Designing a minibinder against a LysR family regulator

The target, a LysR family transcriptional regulator from Pseudomonadota, has this sequence: MPGSDKATEIRPRPMQPSSIDPTLLRSFCAVAETGSFTRAAQGVHLTQSTVSQQIRRLEEQMGCTLLDRSGRHVECTLEGERLLAYAQRILALMDEAVEQLAGATEAVLRIGVPEDFAGHALMPALGALARSQPQLRLELTSGLSQAIWQQLQAGELDLAIVKQRSGSTPGMARWPEPLAWIDSARHPCHGMDPLPLVVFPQGGLYRSEMTHALDAAGRRWRLAYVSASLASLEAAVEQGLGISLLPRRLVGPGHRLLDGMAGFAPVPDVEVALHVRAPLSAPGRRLAERLSEVCEALLSPAAGEA

The binder starts as this 70-residue sequence: SKLYEEFQRLIKELKEIASKKDMAVVHGIDLKDGKLYANILVFDEKGKIKKRYPDLKSLEELRKVIEEYK

The predicted pose of the binder on its target:
């Protein structure tokens, strides 16, 4: 048989499509995409000589030259470019098929979030991911950040958003969460003694910050309303059941800010932090990116302060 | 807010570069003492954490991160 410099002279009978080894296609795509046999070999975890041998075998099977080595970088021939397009589609379908079959043991992504994120804030991101990957099951757990953190450490969650004190465990990403003292706009309670409080259940970060601040100021207080539902707490404050310390971003027109009044000194910001358990699956990585974007949109320091 | 917008623009560029390599970027922008800081976490194509870039305090520092991935 003539050497490779006469490749157009080699016309072996094409193999049937079902007999083409996908390993050859993976090596070919890696070389085409990197322009380098050495980098391609590193990427597919083979030796450079093995990758070179695989490319030669693929070219023999296809009956044409697929890569041009005459320049400084390896480039595709015209036939190589055509094969590359098909090879990429074939390999993507094979990866999809494996994911679908492995999803007879359903692919699951487990996310823990605080109550104020359990509503509509995350749903566009989750929906986009679910639409792009119909086989994916999304499991959202909401609760107090201490419980969410423990579930993440136990390996029960892939991703978590938690509220934490500033300077706590560095997350993958974190944002300041300013708090505000709020009262009803129409039925104010801040002058009552004891102060009626509207709070999350015991163990909530905001509740702890609130009661510590009031104790330090020597103000008497009582628990007037306790709920794990942020929407319920906001409504309770609006209707005059009591005052609260909640994220400033959640203050609405039915509320009144008490910050700056005697006895309601500003409380230090808390942090919202995104934590992940690596390694993340491909959908996990996509979700982590999108969650960071949601958090940025919701929690970013006002751009005008910069 | 112009500095914030420039941070966001560069981060978007980094995410686009990383996406072409099947990598992912998680970010946050923090405000400390009136100054903006970017925090960047990069995942490799296998989902492992490749590198963290905490408290990037200038556009120049963020551009250097981008250059690592071009």
């Amino acid at each position: 048989m003539p050497g490779s410099d006469k490749a157009t002279e080699i016309r072996p009978r094409p193999m049937q499509p079902s007999s083409i080894d996908p390993t050859l296609l993976r090596s070919f795509c890696a070389v085409a995409e990197t322009g380098s046999f050495t980098r391609a070999a590193q990427g597919v975890h083979l030796t450079q000589s093995t990758v070179s041998q695989q490319i030669r075998r693929l070219e023999e099977q296809m009956g044409c030259t697929l890569l041009d080595r005459s320049g400084r970088h390896v480039e595709c021939t015209l036939e190589g470019e055509r094969l590359l397009a098909y090879a990429q589609r074939i390999l993507a379908l094979m990866d999809e098929a494996v994911e679908q079959l492995a999803g007879a043991t359903e692919a699951v992504l487990r996310i823990g979030v605080p109550e104020d994120f359990a509503g509509h804030a995350l749903m566009p991101a989750l929906g986009a991911l679910a639409r792009s990957q119909p086989q994916l099951r999304l499991e959202l757990t909401s609760g107090l950040s201490q419980a969410i953190w423990q579930q993440l450490q136990a390996g029960e969650l892939d991703l978590a958003i938690v509220k934490q004190r500033s300077g706590s465990t560095p997350g993958m990403a974190r944002w300041p969460e300013p708090l505000a003292w709020i009262d009803s706009a129409r039925h104010p309670c801040h002058g009552m003694d004891p102060l009626p409080l509207v709070v999350f259940p015991q163990g909530g970060l905001y509740r702890s910050e609130m009661t510590h601040a009031l104790d330090a100021a020597g103000r008497r207080w009582r628990l007037a309303y306790v709920s794990a539902s942020l929407a319920s707490l906001e409504a309770a404050v609006e209707q005059g059941l009591g005052i609260s310390l909640l994220p400033r971003r959640l203050v609405g027109p039915g509320h009144r800010l008490l910050d700056g009044m005697a006895g309601f000194a500003p409380v230090p910001d808390v942090e919202v932090a995104l934590h992940v358990r690596a390694p993340l699956s491909a959908p996990g990585r996509r979700l982590a990116e999108r969650l960071s974007e949601v958090c940025e949109a919701l929690l970013s320091p006002a751009a005008g302060e910069a | 807010s112009k500095l914030y917008e420039e941070f966001q623009r560069l981060i978007k560029e980094l995410k686009e570069i990383a996406s072409k390599k099947d990598m992912a970027v998680v970010h946050g922008i923090d405000l400390k003492d009136g100054k903006l800081y970017a925090n960047i976490l990069v995942f490799d194509e296998k989902g492992k954490i490749k590198k963290r870039y905490p408290d990037l305090k200038s556009l120049e520092e963020l551009r250097k991160v981008i250059e690592e991935y071009k």

The site on the target combines a stretch from G171 to P176, a strand and loop from E271 to L280, and a helix running from R285 through E296 toward S300 and P301. Every structure and binding outcome here is computed, not measured. Each design is compared with the reference, the best design so far. The first reference is the starting sequence, which the model cannot place on the target with confidence.

How does a design with L to K at position 41 and L to V at position 59 compare with the reference? Its predicted binding falls short. The substitutions put a charge on the binder's second strand and shorten a side chain in its second helix. Neither design docks convincingly, so contacts cannot explain the drop.

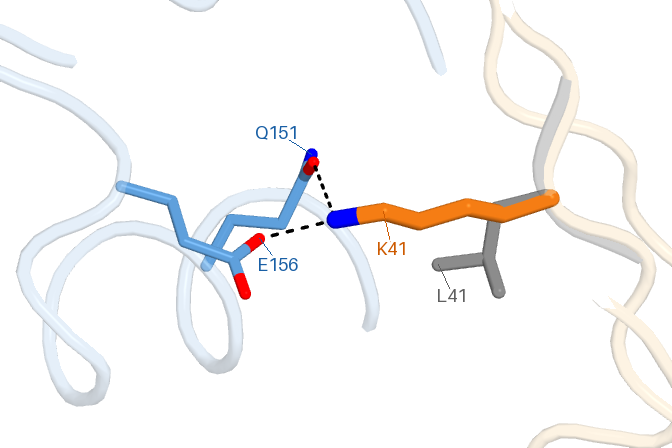
L to K at position 41 near target Q151 and E156, with the old side chain gray, the new one orange and target residues blue. Only one of the repeated predictions is pictured each time, with dashes for its possible hydrogen bonds; only those that persist from model to model count as bonds in the text.

How does binding shift, if at all, with D to N at position 55? It shifts downward in the prediction. A binder loop loses a negative charge, but there is still no reliable pose to interpret.

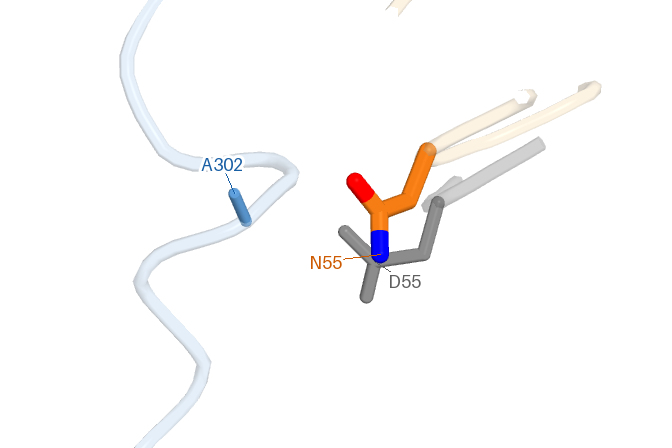
D to N at position 55, with target A302.

Is H to Y at position 27, together with K to N at position 48, predicted to strengthen or weaken binding? It is predicted to strengthen it greatly, and a credible pose appears. On the binder's first strand, Y27 lies against target E296 and hydrogen-bonds through its backbone to S292, while N48, in a loop, only grazes P279. The tyrosine looks more involved, though this design cannot separate the two. Both carry forward in the new reference.

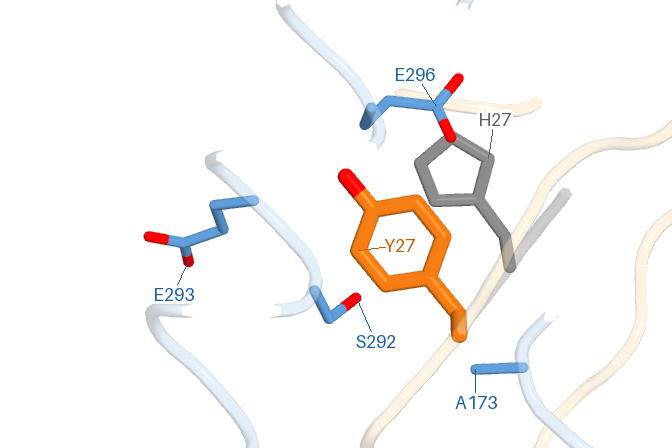
H to Y at position 27, with target A173, S292, E293 and E296.

Does Y to R at position 4 help or hurt? It hurts modelled binding. In the binder's first helix, Y4 hydrogen-bonds to target E296 and S300 and rests against both and A302. Arginine makes a salt bridge with E296 and stays against S300. Elsewhere, binder D22 gains a salt bridge with R285, but D30 loses one with R174 and I29 loses a backbone hydrogen bond to E296. Those losses may outweigh the gains.

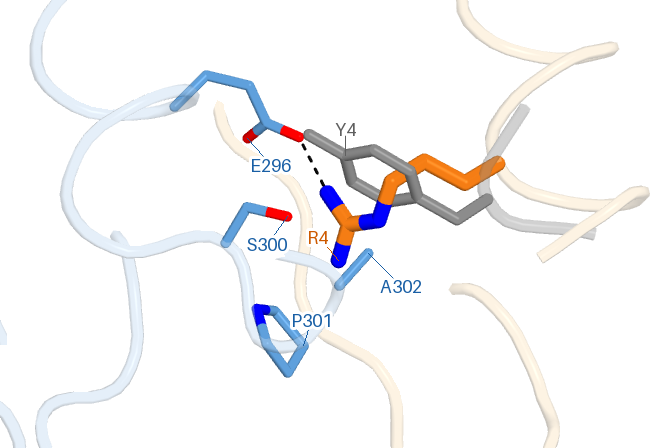
Y to R at position 4, with target E296, S300, P301 and A302.

How does R to K at position 52 measure up? Its predicted affinity is below the reference's. From the binder's third strand, R52 hydrogen-bonds to the backbone of target G171, which lysine merely touches. Keeping the charge is evidently insufficient, perhaps because arginine reaches farther and offers more hydrogen-bond donors.

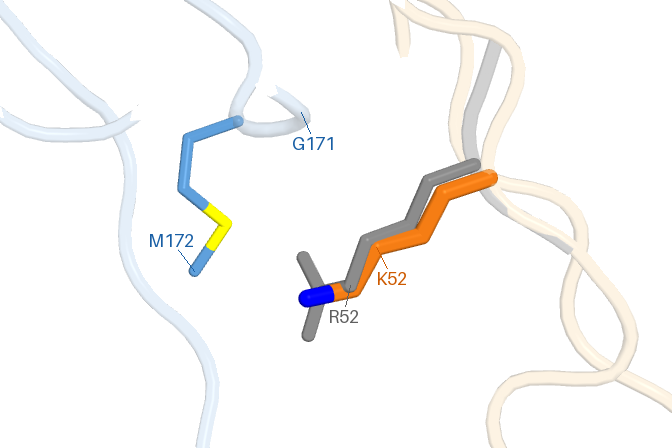
R to K at position 52, with target G171 and M172.

Which way does binding move with G to E at position 28? It moves sharply downward in the model, and the pose becomes uncertain. G28, on the first strand, lies just within reach of target A173, R174, W175 and E296. There is probably no room for a long side chain, least of all an acid near E296.

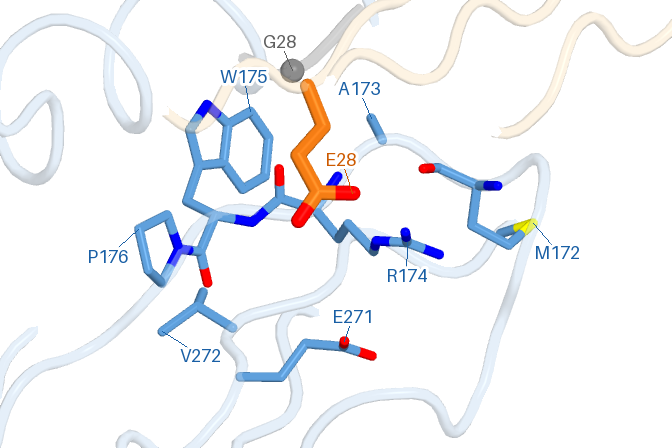
G to E at position 28, with target residues including A173, R174, W175 and E271.

Do Q to H at position 8 and G to A at position 47 strengthen or weaken binding? They are predicted to weaken it greatly. In the reference, Q8 in the first helix hydrogen-bonds to target E296, and G47 in a loop pairs backbone to backbone with L280. The new design docks differently, with H8 at V251 and P253, and A47 at P124, A128 and R290. Either substitution could be responsible.

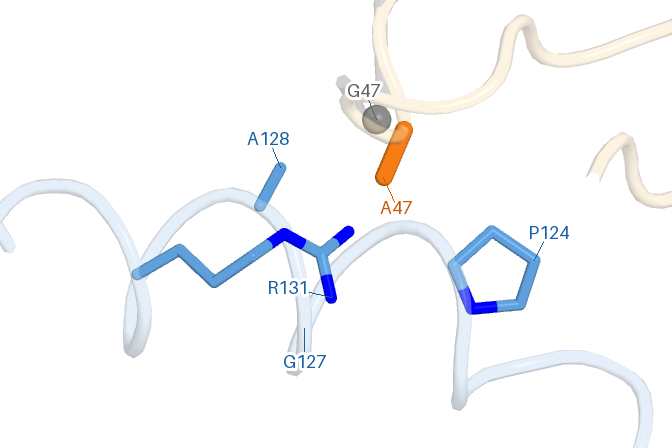
G to A at position 47, with target P124, G127, A128 and R131.

Is L to S at position 31 a gain or a loss? It is a predicted gain, and S31 joins the reference. This first-strand leucine rests against target P301, whereas serine only brushes P176. The contacts offer no clear reason, though a smaller side chain may let the strand settle more comfortably.

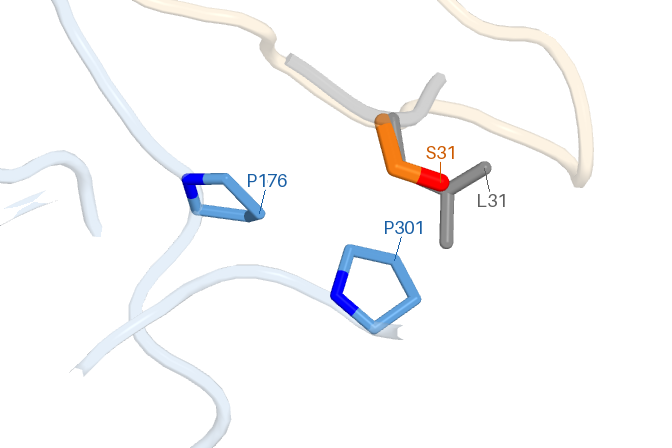
L to S at position 31, with target P176 and P301.

How does D to E at position 30 compare? It trails the reference in predicted affinity. On the first strand, D30 forms a salt bridge with target R174 while sitting near the like-charged E271. Glutamate keeps the bridge, avoids E271 and adds contact with P176, so the contacts leave this loss unexplained.

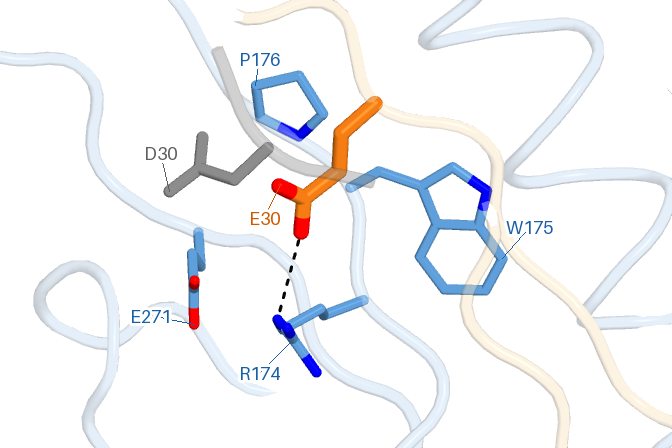
D to E at position 30, with target R174, W175, P176 and E271.

How does binding respond to V to A at position 26 with R to V at position 52? Predicted binding drops steeply. V26, on the first strand, fits against target A288 and E289, while alanine makes only glancing contacts. V52 cannot make arginine's hydrogen bond to G171. Binder Y27 also loses its bond to S292, and D30 its bridge to R174. Either smaller side chain might loosen the interface.

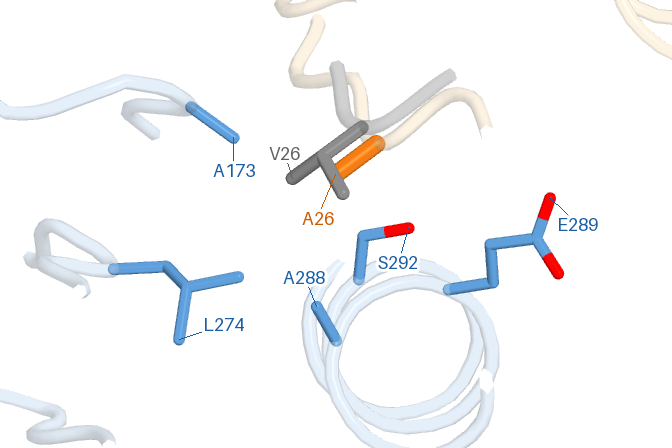
V to A at position 26, with target A173, L274, A288, E289 and S292.

Would D to T at position 44 and N to L at position 48 tighten or loosen binding? They are predicted to loosen it greatly, leaving no dependable pose. Binder D44 and N48 only skim target R285 and P279, respectively. Aspartate and asparagine often stabilize turns, so one or both may shape their loop, which also reaches L280.

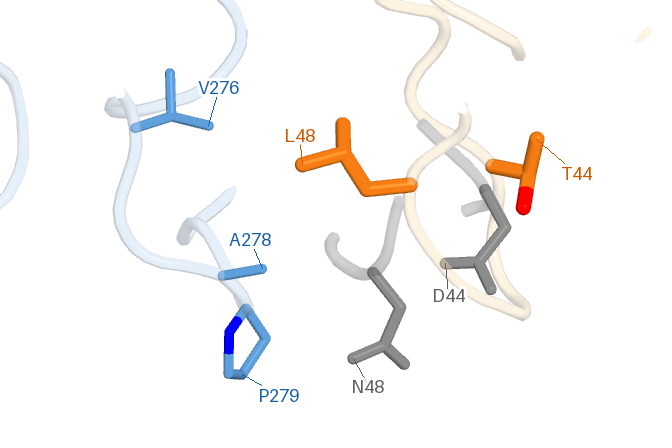
N to L at position 48 and D to T at position 44, with target V276, A278 and P279.

Does Y to H at position 27, restoring the starting residue, help or hurt? It hurts predicted binding. Histidine keeps the backbone bond to target S292 and adds another hydrogen bond there, but gives up the packing against E296. Binder I29 trades its bond to E296 for one to R174, and K15 loses a salt bridge with E293. This isolates a benefit of tyrosine, plausibly from its larger ring covering the target helix.

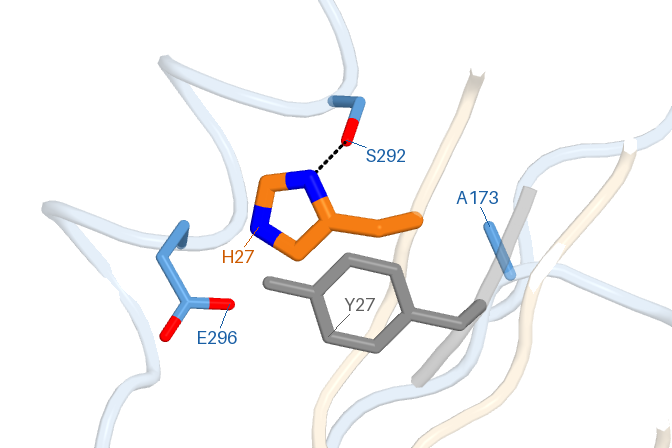
Y to H at position 27, with target A173, S292 and E296.

How does A to E at position 24 stand against the reference? It falls short in the prediction. A24, on the first strand, nestles against target R285 and E289. Glutamate gains a salt bridge with R285, but the pose shifts and binder Y4 and Q8 lose their hydrogen bonds to E296. The longer side chain seems to win one contact by displacing others.

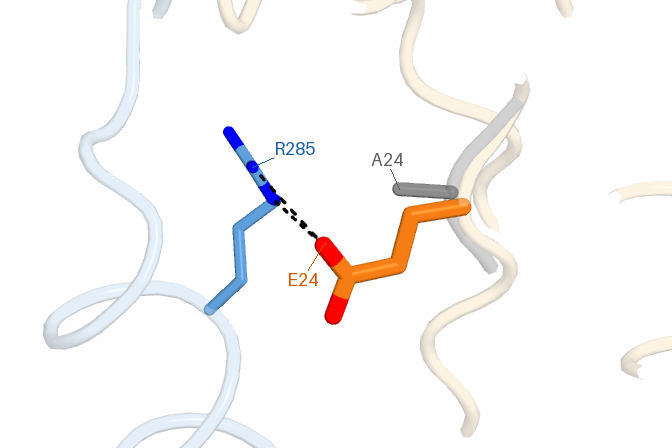
A to E at position 24, with target R285.

How does binding shift with Y to R at position 4, now that position 31 is serine? It shifts upward in the model, and R4 joins the reference. Arginine again replaces tyrosine's hydrogen bonds with a salt bridge to target E296, and binder I29 again loses its bond to that residue. This time, however, D30 keeps its bridge to R174, Q8 packs against E296, and Y27 adds contact with S292 and a hydrogen bond to E293. The value of a substitution can apparently depend on the rest of the binder.

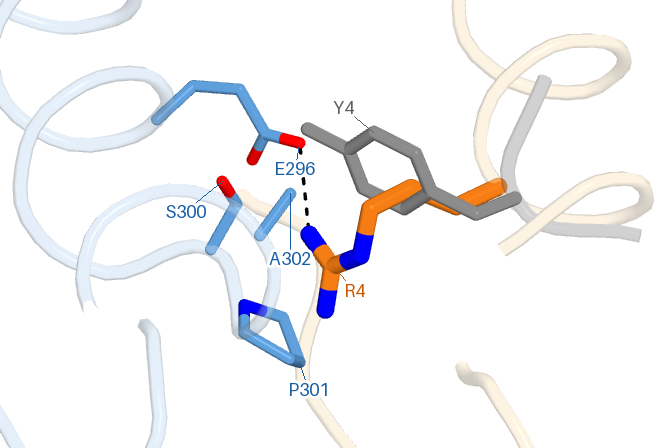
Y to R at position 4, with target E296, S300, P301 and A302.

Is R to Q at position 4 expected to strengthen or weaken binding? It is expected to weaken it. Glutamine offers target E296 a neutral hydrogen bond in place of the salt bridge and no longer rests on S300. Binder Q8, Y27 and N39 lose contacts too. In this setting, arginine's charge and reach both seem useful.

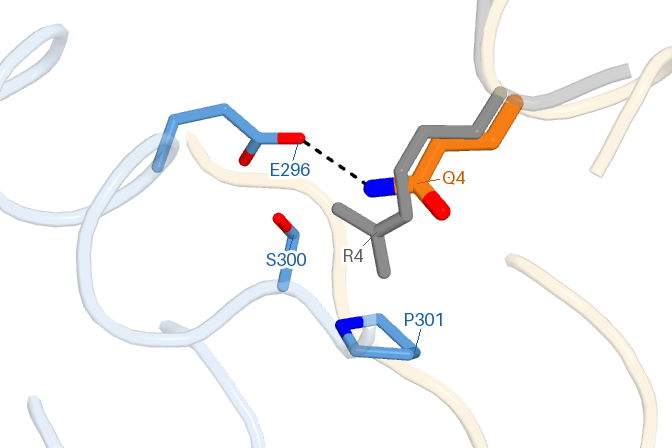
R to Q at position 4, with target E296, S300 and P301.

Do N to R at position 39 and D to P at position 55 help or hurt? They hurt predicted binding severely, and the model no longer settles on a pose. N39, on the second strand, touches target M172 and hydrogen-bonds to R174, while D55 forms a salt bridge with R174. Arginine could repel that residue, and proline removes an acid and constrains the loop. Their separate effects are unknown.

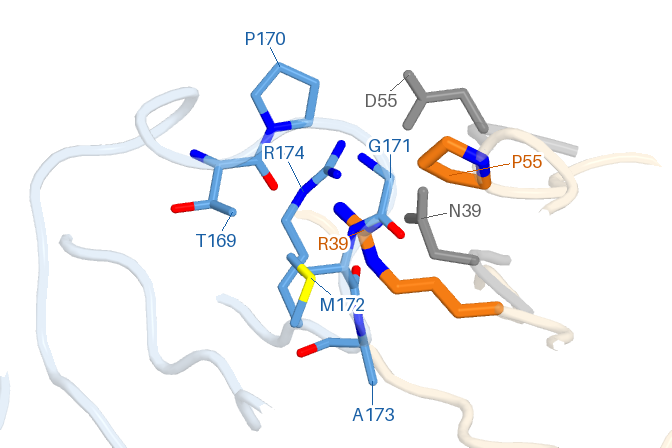
N to R at position 39 and D to P at position 55, with target residues including G171, M172, A173 and R174.

The best design carries R4, Y27, S31 and N48. It has a confidently modelled interface and is predicted to bind far better than the start: SKLREEFQRLIKELKEIASKKDMAVVYGIDSKDGKLYANILVFDEKGNIKKRYPDLKSLEELRKVIEEYK

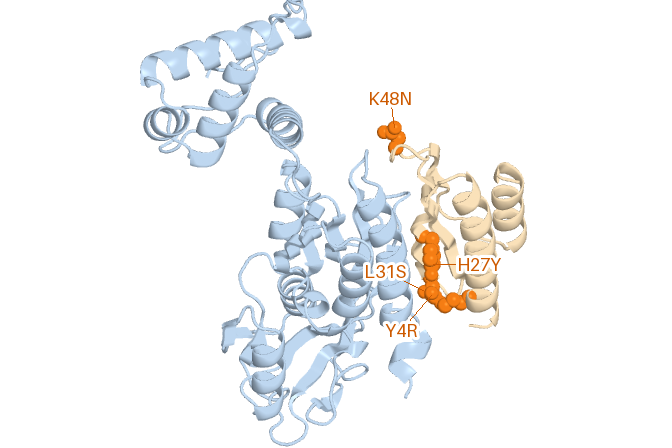
The final complex, with the target pale blue, the binder pale orange and side chains that differ from the start as orange spheres.

The predictions favor a binder whose first strand lies between the target's helix and the stretch around R174. That strand wants a small A24 against R285 and E289, a hydrophobic V26 against A288, an aromatic Y27 across S292, E293 and E296, glycine at 28 and serine at 31. The helix's acids take positive or polar partners: binder R4, given S31, and Q8 at E296, and K15 at E293. Target R174 takes binder D30, N39 and D55, with aspartate preferred to glutamate at 30.

Around this core, binder L41 covers M172 and A173, F43 lies against V276, L280 and R285, and G47 bonds to the backbone of L280. Arginine is favored over lysine at 52, although it is not among the final contacts. The predictions argue against glutamate at 24 or 28, and suggest caution in altering the loop from 44 to 48 or the partners of R174. A new salt bridge appears to pay only when the surrounding interface holds.